The face of the target considered here poses a mixed chemical problem. Its centre is greasy: W96, L99, F138 and L141 lie close together, with P140 and F146 to one side and I112 and F129 to the other. Around them sit charged and polar residues, among them K136, E125, D63, S65 and the backbone of E97 and F115. A binder has to cover the nonpolar surface with side chains that fit it, and also give the polar rim suitable partners.

The target is a DUF4252 domain-containing protein from Flavobacterium, possibly one domain of a longer chain. Everything said here about binding, structures and outcomes alike, is computed rather than measured.

The target's sequence is: MKTVWILLIVCNFSFGQLKVNYYKVQNKFGKTITDKTFVQKKLISDSETAYFSFSKKDSLLLDVSFTKTVGYLDTQFEELRNEFIGNFEPTKVKQWENLVGYYDEKKNIMIIKTFADYTRMKLTEIAFFTSNESIKGFLPLFDENFH

The binder is an 85-residue helical miniprotein. Its second and third helices, with the loop before the second and the residue just after the third, supply the contacts. In the starting model, the binder's F25 and L29 face the greasy centre, F56 lies against I112, F129 and F138, and K22, E48, K59 and R63 form salt bridges with charged target residues. Each trial below alters the parent, the best design so far.

The starting binder's sequence is: MKKSYREKIKKLREVAQKVENKKEFFDSLFDKLEEKVDNESDEEEIKELFRSVLAFMGKMMRRNGKPVEDIMEELSDELFDFLNE

Here is the predicted structure of the unmutated complex.
Amino acid sequence: MKTVWILLIVCNFSFGQLKVNYYKVQNKFGKTITDKTFVQKKLISDSETAYFSFSKKDSLLLDVSFTKTVGYLDTQFEELRNEFIGNFEPTKVKQWENLVGYYDEKKNIMIIKTFADYTRMKLTEIAFFTSNESIKGFLPLFDENFH
Amino acid sequence: MKKSYREKIKKLREVAQKVENKKEFFDSLFDKLEEKVDNESDEEEIKELFRSVLAFMGKMMRRNGKPVEDIMEELSDELFDFLNE
């Protein structure tokens, strides 16, 4: 029930419409955001948590991430991707033992998947980044000719 | 000045070692950050990269429990002062 409620807040946005402002989140979830943190933690269930990062300048949602201890099914990932990102056409992909990073250069959107271990069978964390401030520090990781 | 940034990266690596499933990722990130520190002449570009990395680590460390969160908060405060000197 709470998971569906949080997803409904952001369900109606497409790319460039991840601009759910701070006040809409605050009105739905109370004033816990008033303690001046950039990151708002929300417990969705006993096993699932969401993290929201907002701009202090205009209160827009900059990025969101999810954790689930039992793991996400592929269909659950695709539902979240569709709800927050919509169409996503990665032009660069980089893999580490437990992480895969996807970058869509045209839309300037990054998705990071974190798995429980190197087999990548259990997806435990998903992060969606839609702002340059959130993405800039990671762009060198996708530079294949970096010296 | 490059020595100071390298020392801060060492501290970040130590905190990152407390995150079991992201060690290789963070090692790769900090290797690239050190290369950028060595090759970039614009100190403000280096500082912006550090701020982006610190924001990300803060988010990741909040997921790893209270002891790691507290260590990262202290380091972030120290680095914030350093980056605004």

## Trial 1: S28Q and S52A

The first trial joins two mutations, S28Q in helix 2 and S52A in helix 3. The double variant is predicted to bind the target more tightly than the starting design, and it becomes the parent. At position 28, serine already hydrogen-bonds to the target's W96 and packs against it, and glutamine does both as well. At position 52, serine only grazes the target's E133, K136 and G137, whereas alanine packs against K136. Nearby, the binder's F56 gains contact with G137 and M60 with F129, while N21 loses a backbone hydrogen bond to N98. The added nonpolar contact in helix 3 may help, but the trial does not separate the two mutations.

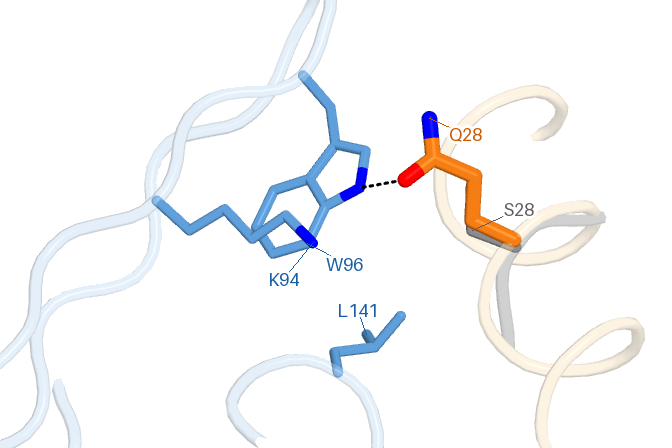
S28Q in close-up, with the old side chain in gray, the new one in orange and the target's K94, W96 and L141 in blue. Each close-up shows one of several predicted models, with close polar atoms joined by dashes; some don't hold up in repeat predictions, and the text doesn't count them.

## Trial 2: F25M

F25M, in helix 2, is predicted to improve binding, and the mutation is kept in the new parent. The phenylalanine packs on the target's W96, L99 and L141. Methionine keeps all three and adds F138, so it touches every member of the central greasy cluster. The binder's N21 also gains packing on T114 and L29 on P140, while E24 loses its packing on E97 and Q28 its packing on W96, though Q28 keeps its hydrogen bond there. A plausible reason is that methionine's flexible, nonpolar chain adapts to this uneven surface more easily than a rigid ring.

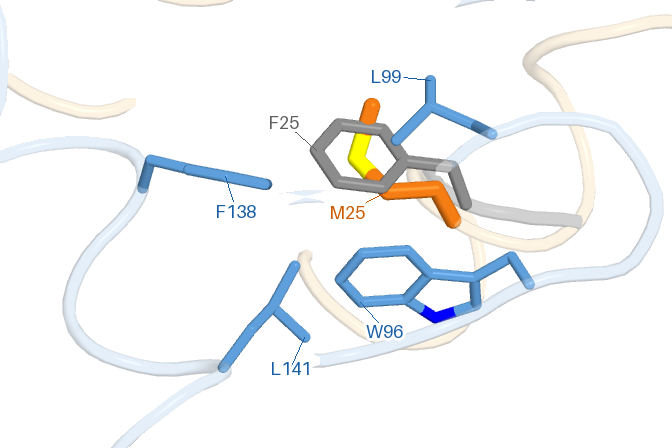
F25M beside the target's W96, L99, F138 and L141.

## Trial 3: E48N

Predicted binding with E48N holds at about the parent's level, so the parent is unchanged. In helix 3, E48 forms a salt bridge with the target's K136. Asparagine carries no charge, and the model shows it making no steady contact with the target at all. That a whole salt bridge can vanish at so little predicted cost suggests that this one contributes little, perhaps because charged groups at a rim are also well served by water.

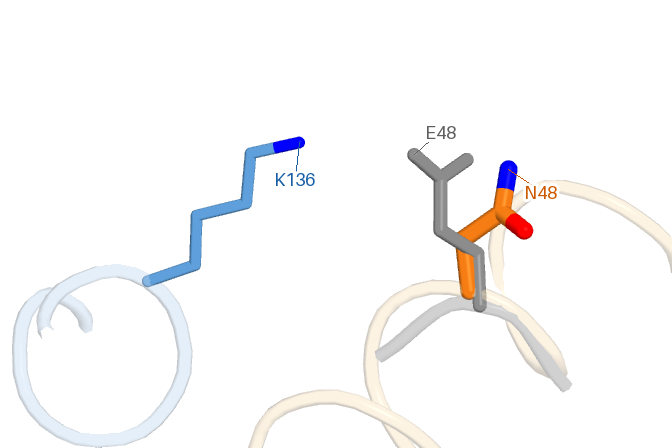
E48N and the target's K136.

## Trial 4: A52D

By the model's reckoning, the A52D variant is about as good a binder as the parent, which stays in place. The alanine in helix 3 packs against the target's K136, and aspartate does the same. A negative charge near a lysine looks attractive on paper, yet no salt bridge appears in the predicted complex. The unchanged packing is in keeping with the level outcome.

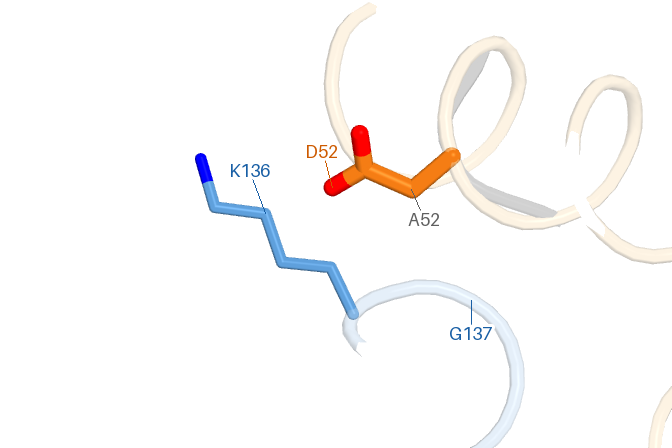
A52D with the target's K136 and G137.

## Trial 5: G58Q

Engineered into the parent, the G58Q mutation is predicted to tighten binding to the target, and the variant becomes the parent. Contacts do not explain this: neither the glycine nor the glutamine at position 58 in helix 3 steadily touches the target. The likelier reason lies inside the binder. Glycine is the most flexible residue and tends to loosen a helix, so glutamine may steady the helix that carries F56, K59 and M60 to the target.

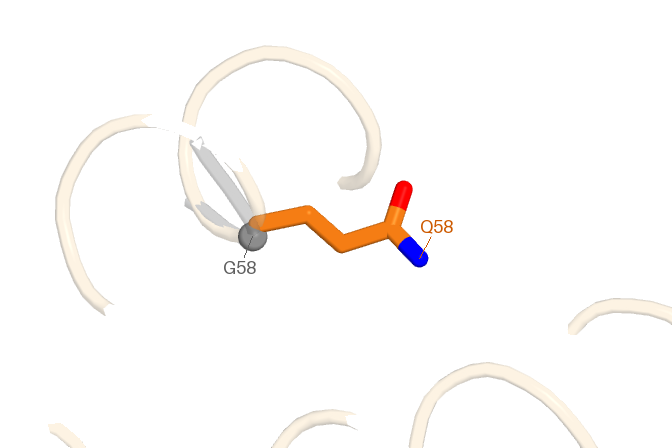
G58Q on helix 3, where no target residue is close enough to be drawn.

## Trial 6: M25F

This trial returns phenylalanine to position 25, now in the improved background. The M25F variant is expected to bind the target less tightly than the parent, and it is set aside. The ring still packs on the target's W96, L99 and L141, but contact with F138 is lost. The binder's N21 also gives up its packing on T114, and L29 its packing on P140. These are the very contacts that appear when methionine is introduced, so the two trials agree: at the centre of this site, the flexible side chain is predicted to suit the surface better than the aromatic one.

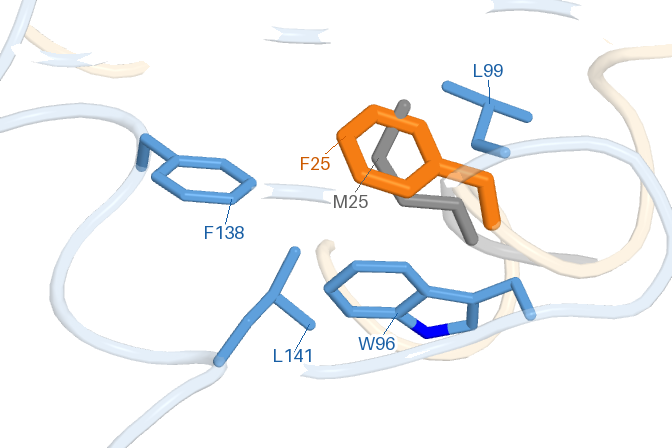
M25F among the target's W96, L99, F138 and L141.

## Trial 7: K59H

K59H is predicted to weaken binding, and the parent stands. In helix 3, K59 packs on the target's D63 and F129, forms a salt bridge with D63 and hydrogen-bonds to S134. Histidine keeps the packing and a hydrogen bond to D63, but not the salt bridge or the link to S134. Elsewhere, the binder's R62 loses its backbone hydrogen bond to Y51, while R63 gains packing on E125. Histidine is shorter than lysine and mostly uncharged at neutral pH, which probably makes it a poorer partner for the acidic D63.

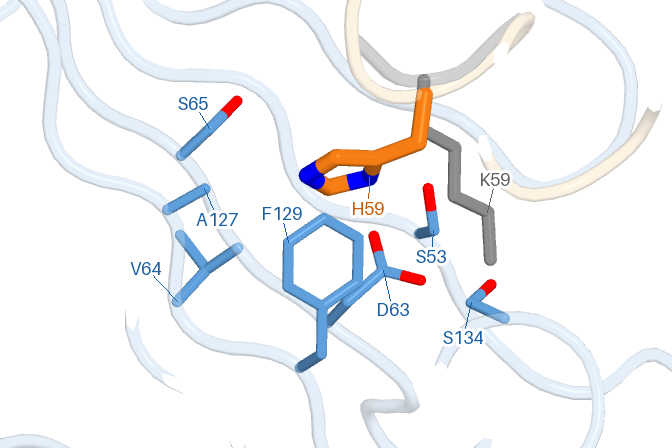
K59H near the target's S53, D63, V64, S65, A127, F129 and S134.

## Trial 8: L29H

Predicted binding with L29H worsens greatly, and the parent is kept. The leucine in helix 2 packs on the target's P140 and L141, at the edge of the greasy centre. For the histidine variant the model settles on no trustworthy placement, so its contacts cannot be described. The inference is that a flat, polar ring makes a poor substitute for a compact aliphatic side chain against these two nonpolar residues.

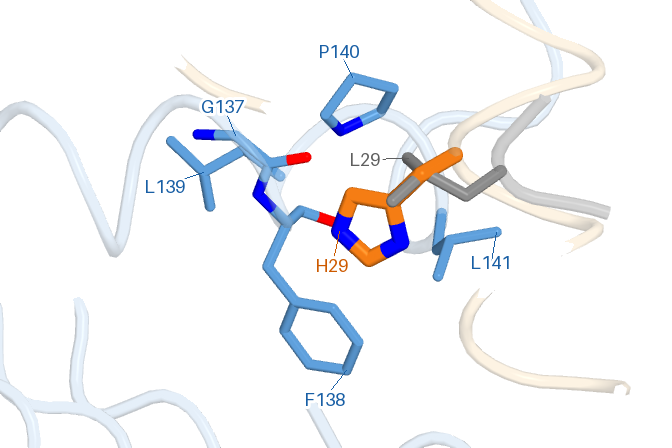
L29H, with the variant laid onto the earlier design's pose, near the target's G137, F138, L139, P140 and L141.

## Trial 9: E20L and R62M

Here E20L, in the loop before helix 2, is paired with R62M, near the end of helix 3. By the model's reckoning, the double variant is a weaker binder than the parent, which remains. Position 20 makes only slight contact with the target's N98, as glutamate or as leucine. The larger change is at position 62. The arginine packs on the target's Y51, hydrogen-bonds to S53 and makes a backbone hydrogen bond to Y51; the methionine has none of these and packs on V39 instead. The binder's K22 gains packing on L99. Which of the two mutations carries the cost remains open, and the contacts alone do not settle it.

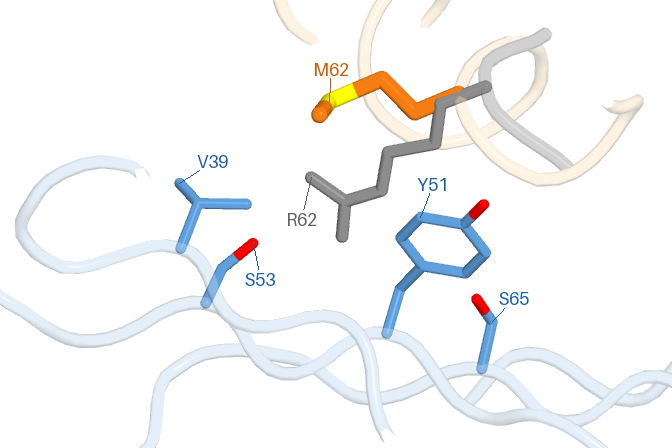
R62M with the target's V39, Y51, S53 and S65.

## Trial 10: E48M and R63Y

This trial combines E48M in helix 3 with R63Y just beyond its end. Engineered into the parent, the pair is predicted to loosen binding to the target severely, and it is not carried forward. Methionine at 48 loses the salt bridge with the target's K136 and merely brushes E133 and G137. At 63, the arginine packs on Y51 and S65, hydrogen-bonds to S65 and forms a salt bridge with E125; the tyrosine packs on A116 and hydrogen-bonds to T124. The whole binder shifts in its predicted pose. Its N21 loses every contact with N98, T114 and F115, while L29 and F56 find new nonpolar neighbours, F146 for the first and W96 and L141 for the second. Since E48N gives up the same salt bridge at little cost, the loss of positive charge opposite E125 is a reasonable suspect, though the pairing leaves this unproven.

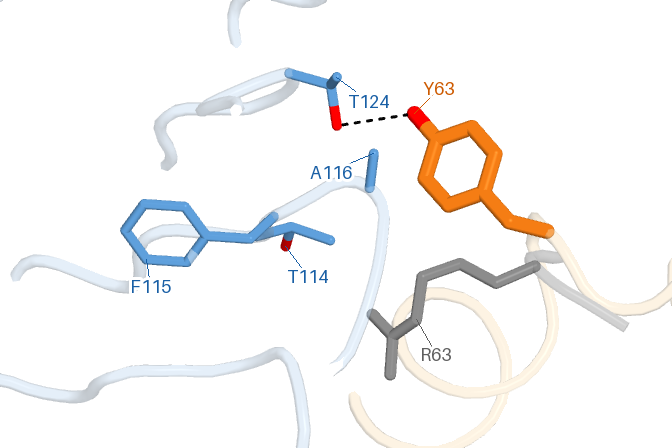
R63Y, with the old binder laid onto the new pose, near the target's T114, F115, A116 and T124.

## Trial 11: M25L and K32Y

Two helix 2 mutations, M25L and K32Y, are tried together. The resulting variant is predicted to bind the target less tightly than the parent, which is retained. Leucine at 25 still packs on the target's W96, L99 and F138 but loses L141. Tyrosine at 32 packs on P140 and F146, just as the lysine does. The binder's L29 also loses its packing on P140. Leucine is shorter than methionine and may cover the cluster less fully, but a contribution from K32Y cannot be excluded.

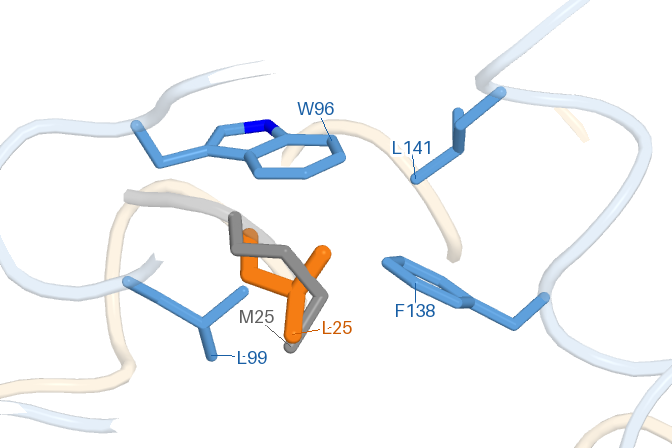
M25L with the target's W96, L99, F138 and L141.

## Trial 12: E20L and L29F

E20L returns, this time beside L29F in helix 2. Together they are predicted to weaken binding drastically, and the parent is unchanged. The model places neither new side chain with any confidence, so only the parent's contacts can be described: E20 lightly touching the target's N98, and L29 packing on P140 and L141. Phenylalanine is nonpolar, so polarity cannot be the objection here. Its bulkier, rigid ring may simply not fit where leucine does, although the trial does not isolate it from E20L.

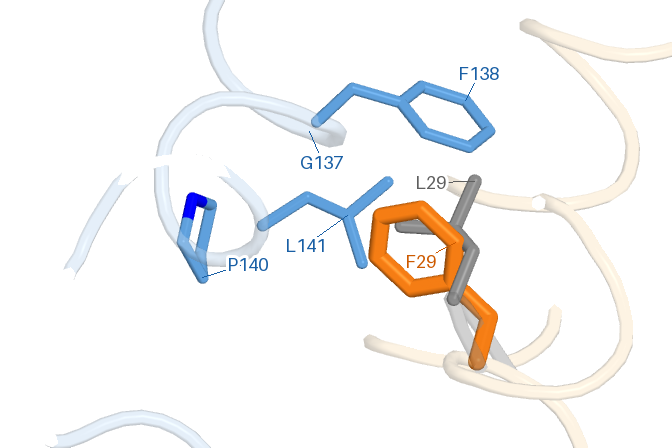
L29F near the target's G137, F138, P140 and L141.

## Trial 13: M60F

Predicted binding with M60F worsens sharply, and the parent holds its place. In helix 3, M60 packs on the target's I112 and F129, and phenylalanine packs on the same two residues. The differences appear around it: the binder's N21 loses its hydrogen bond to the backbone of F115, and F56 its packing on G137, while K22 gains L99 and K36 gains H147. A stiff ring may fit here only by disturbing its neighbours, but the contacts do not fully account for so large a drop.

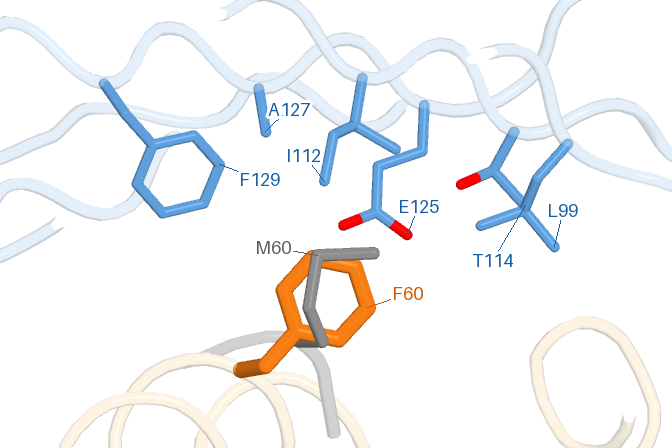
M60F with the target's L99, I112, T114, E125, A127 and F129.

## Trial 14: E73Y

By the model's reckoning, the E73Y variant is about as good a binder as the parent, which is not replaced. Position 73 lies in helix 4, and neither glutamate nor tyrosine makes steady contact with the target. Exchanging an acidic side chain for a large aromatic one therefore leaves the predicted interface without a direct gain or loss.

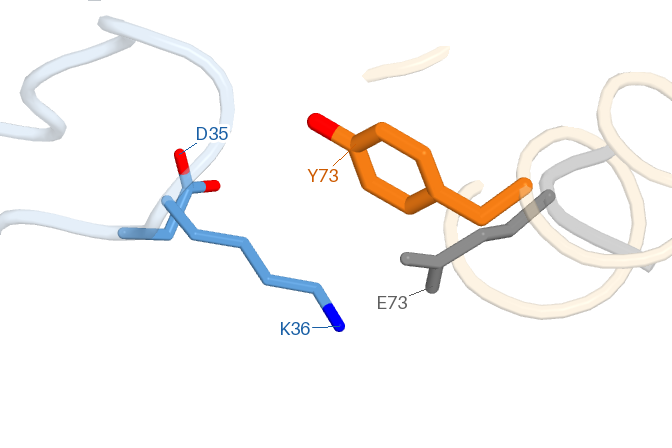
E73Y on helix 4, with the target's D35 and K36.

## Trial 15: E24D

Engineered into the parent, the E24D mutation is predicted to preserve binding to the target, and the parent stays. E24, at the start of helix 2, packs on the target's W96 and hydrogen-bonds to the backbone of E97, even though its negative charge lies close to that of E97. Aspartate reproduces all of this, including the unfavourable closeness of like charges. The only listed loss is the packing of the binder's K59 on F129. Having the same acidic group on a slightly shorter chain seems to be enough.

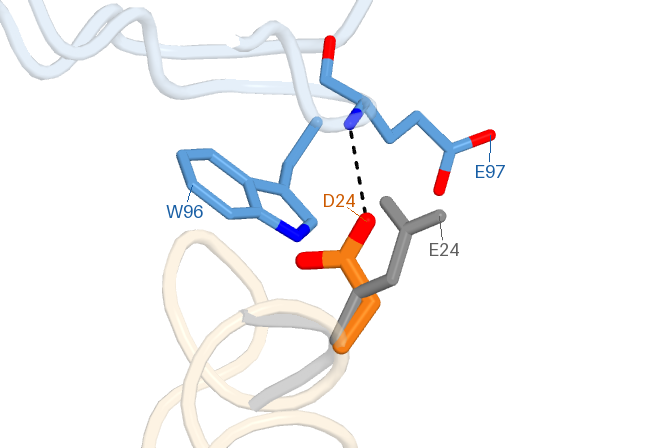
E24D with the target's W96 and E97.

## Trial 16: K22H

The K22H variant is expected to bind the target less tightly than the parent, and it is dropped. In the loop before helix 2, K22 packs on the target's T114 and forms a salt bridge with E125. Histidine has only glancing contact with L99, T114 and E125. The binder's K59 again loses its packing on F129, a change that E24D tolerates. The more probable cause is the lost salt bridge, since a mostly neutral histidine answers the charge of E125 poorly.

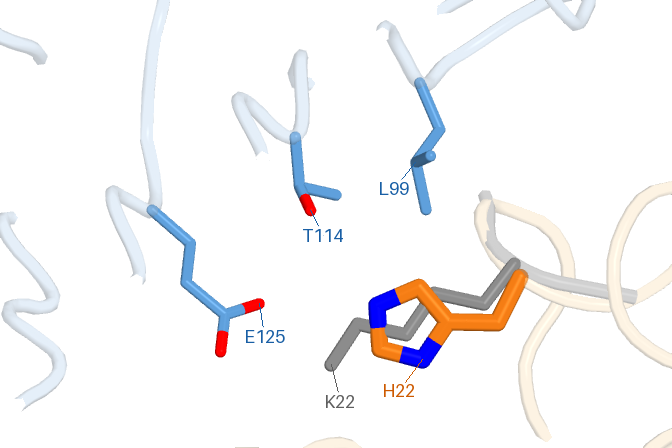
K22H with the target's L99, T114 and E125.

## Trial 17: V53Q and R62A

V53Q and R62A, both in helix 3, are tested as a pair. They are predicted to have almost no net effect on binding, and the parent remains. Glutamine at 53 packs on the target's G137, as valine does. Alanine at 62 loses the arginine's contacts with Y51 and S53 and packs on the target's F29. Around them, the binder's F56 exchanges G137 for M110, R63 exchanges its packing on S65 for packing on E125, and L29 loses P140. R62's polar contacts thus look less essential than their number implies, unless V53Q or the rearranged neighbours make up for them.

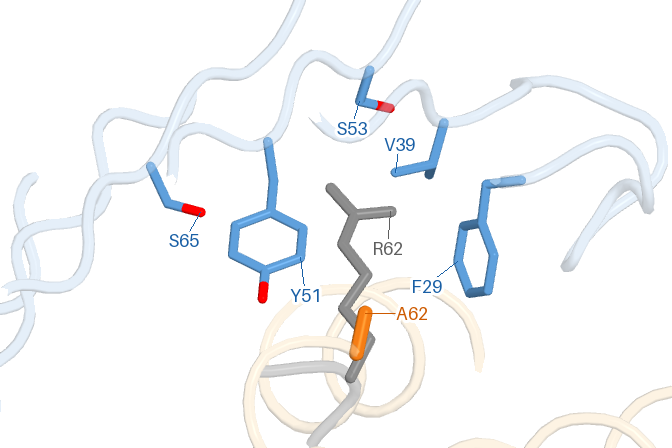
R62A with the target's F29, V39, Y51, S53 and S65.

## Trial 18: E24N and N39T

The last trial pairs E24N with N39T, at opposite ends of helix 2. Predicted binding with the two mutations worsens, and the parent is kept. Asparagine at 24 loses the packing on the target's W96 and the hydrogen bond to the backbone of E97, keeping only slight contact with both residues. Position 39 lightly touches H147 before and after. The binder's K59 loses F129 once more. Removing the negative charge beside E97 brings no predicted benefit, perhaps because the hydrogen bond goes with it, though N39T may share the blame.

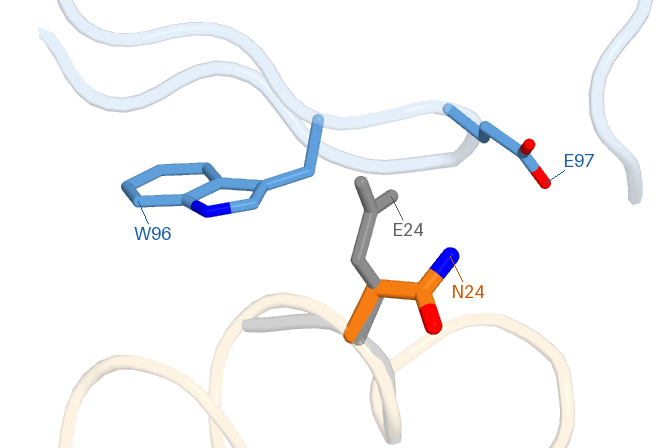
E24N with the target's W96 and E97.

## The final design and what the target wants

The best design is the parent from trial 5, which carries F25M, S28Q, S52A and G58Q. It is predicted to bind far better than the starting binder, with a confidently modelled interface.

The final binder's sequence is: MKKSYREKIKKLREVAQKVENKKEMFDQLFDKLEEKVDNESDEEEIKELFRAVLAFMQKMMRRNGKPVEDIMEELSDELFDFLNE

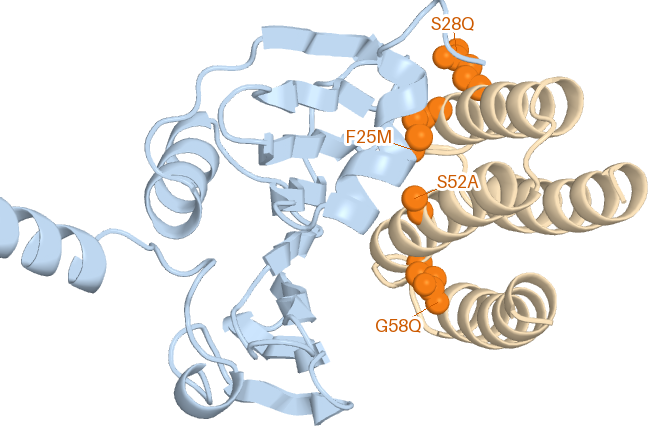
The whole final complex, with the target in pale blue, the binder in pale orange and the side chains that differ from the start as orange spheres.

For the greasy centre, the predictions favor flexible or compact nonpolar side chains over rings. Position 25 wants methionine, which reaches W96, L99, F138 and L141; phenylalanine does worse there, and leucine does worse in company with K32Y. Position 29 wants leucine against P140 and L141: histidine is strongly disfavored, and phenylalanine appears to be, though only alongside E20L. Position 60 wants methionine against I112 and F129, not phenylalanine. F56, which bridges the two halves of the nonpolar surface, is never varied, so its importance is inferred from contacts alone.

At the rim, lysine is favored at 22 to face E125 and at 59 to face D63, with histidine weaker at both. Arginine at 63, which also faces E125, is probably worth keeping, though its only replacement comes with E48M. Position 24 wants an acidic side chain that can hydrogen-bond to the backbone of E97; glutamate and aspartate serve equally, and asparagine looks poorer, with the doubt that N39T adds.

Other positions are more forgiving. The salt bridge from E48 to K136 seems dispensable, position 52 accepts alanine or aspartate, and position 73 accepts tyrosine. The evidence on R62 is mixed, since its loss accompanies a weaker prediction in one pair and an unchanged one in another. Finally, G58Q shows that a residue need not touch the target to matter: the predictions favor replacing a glycine within a helix that carries the interface.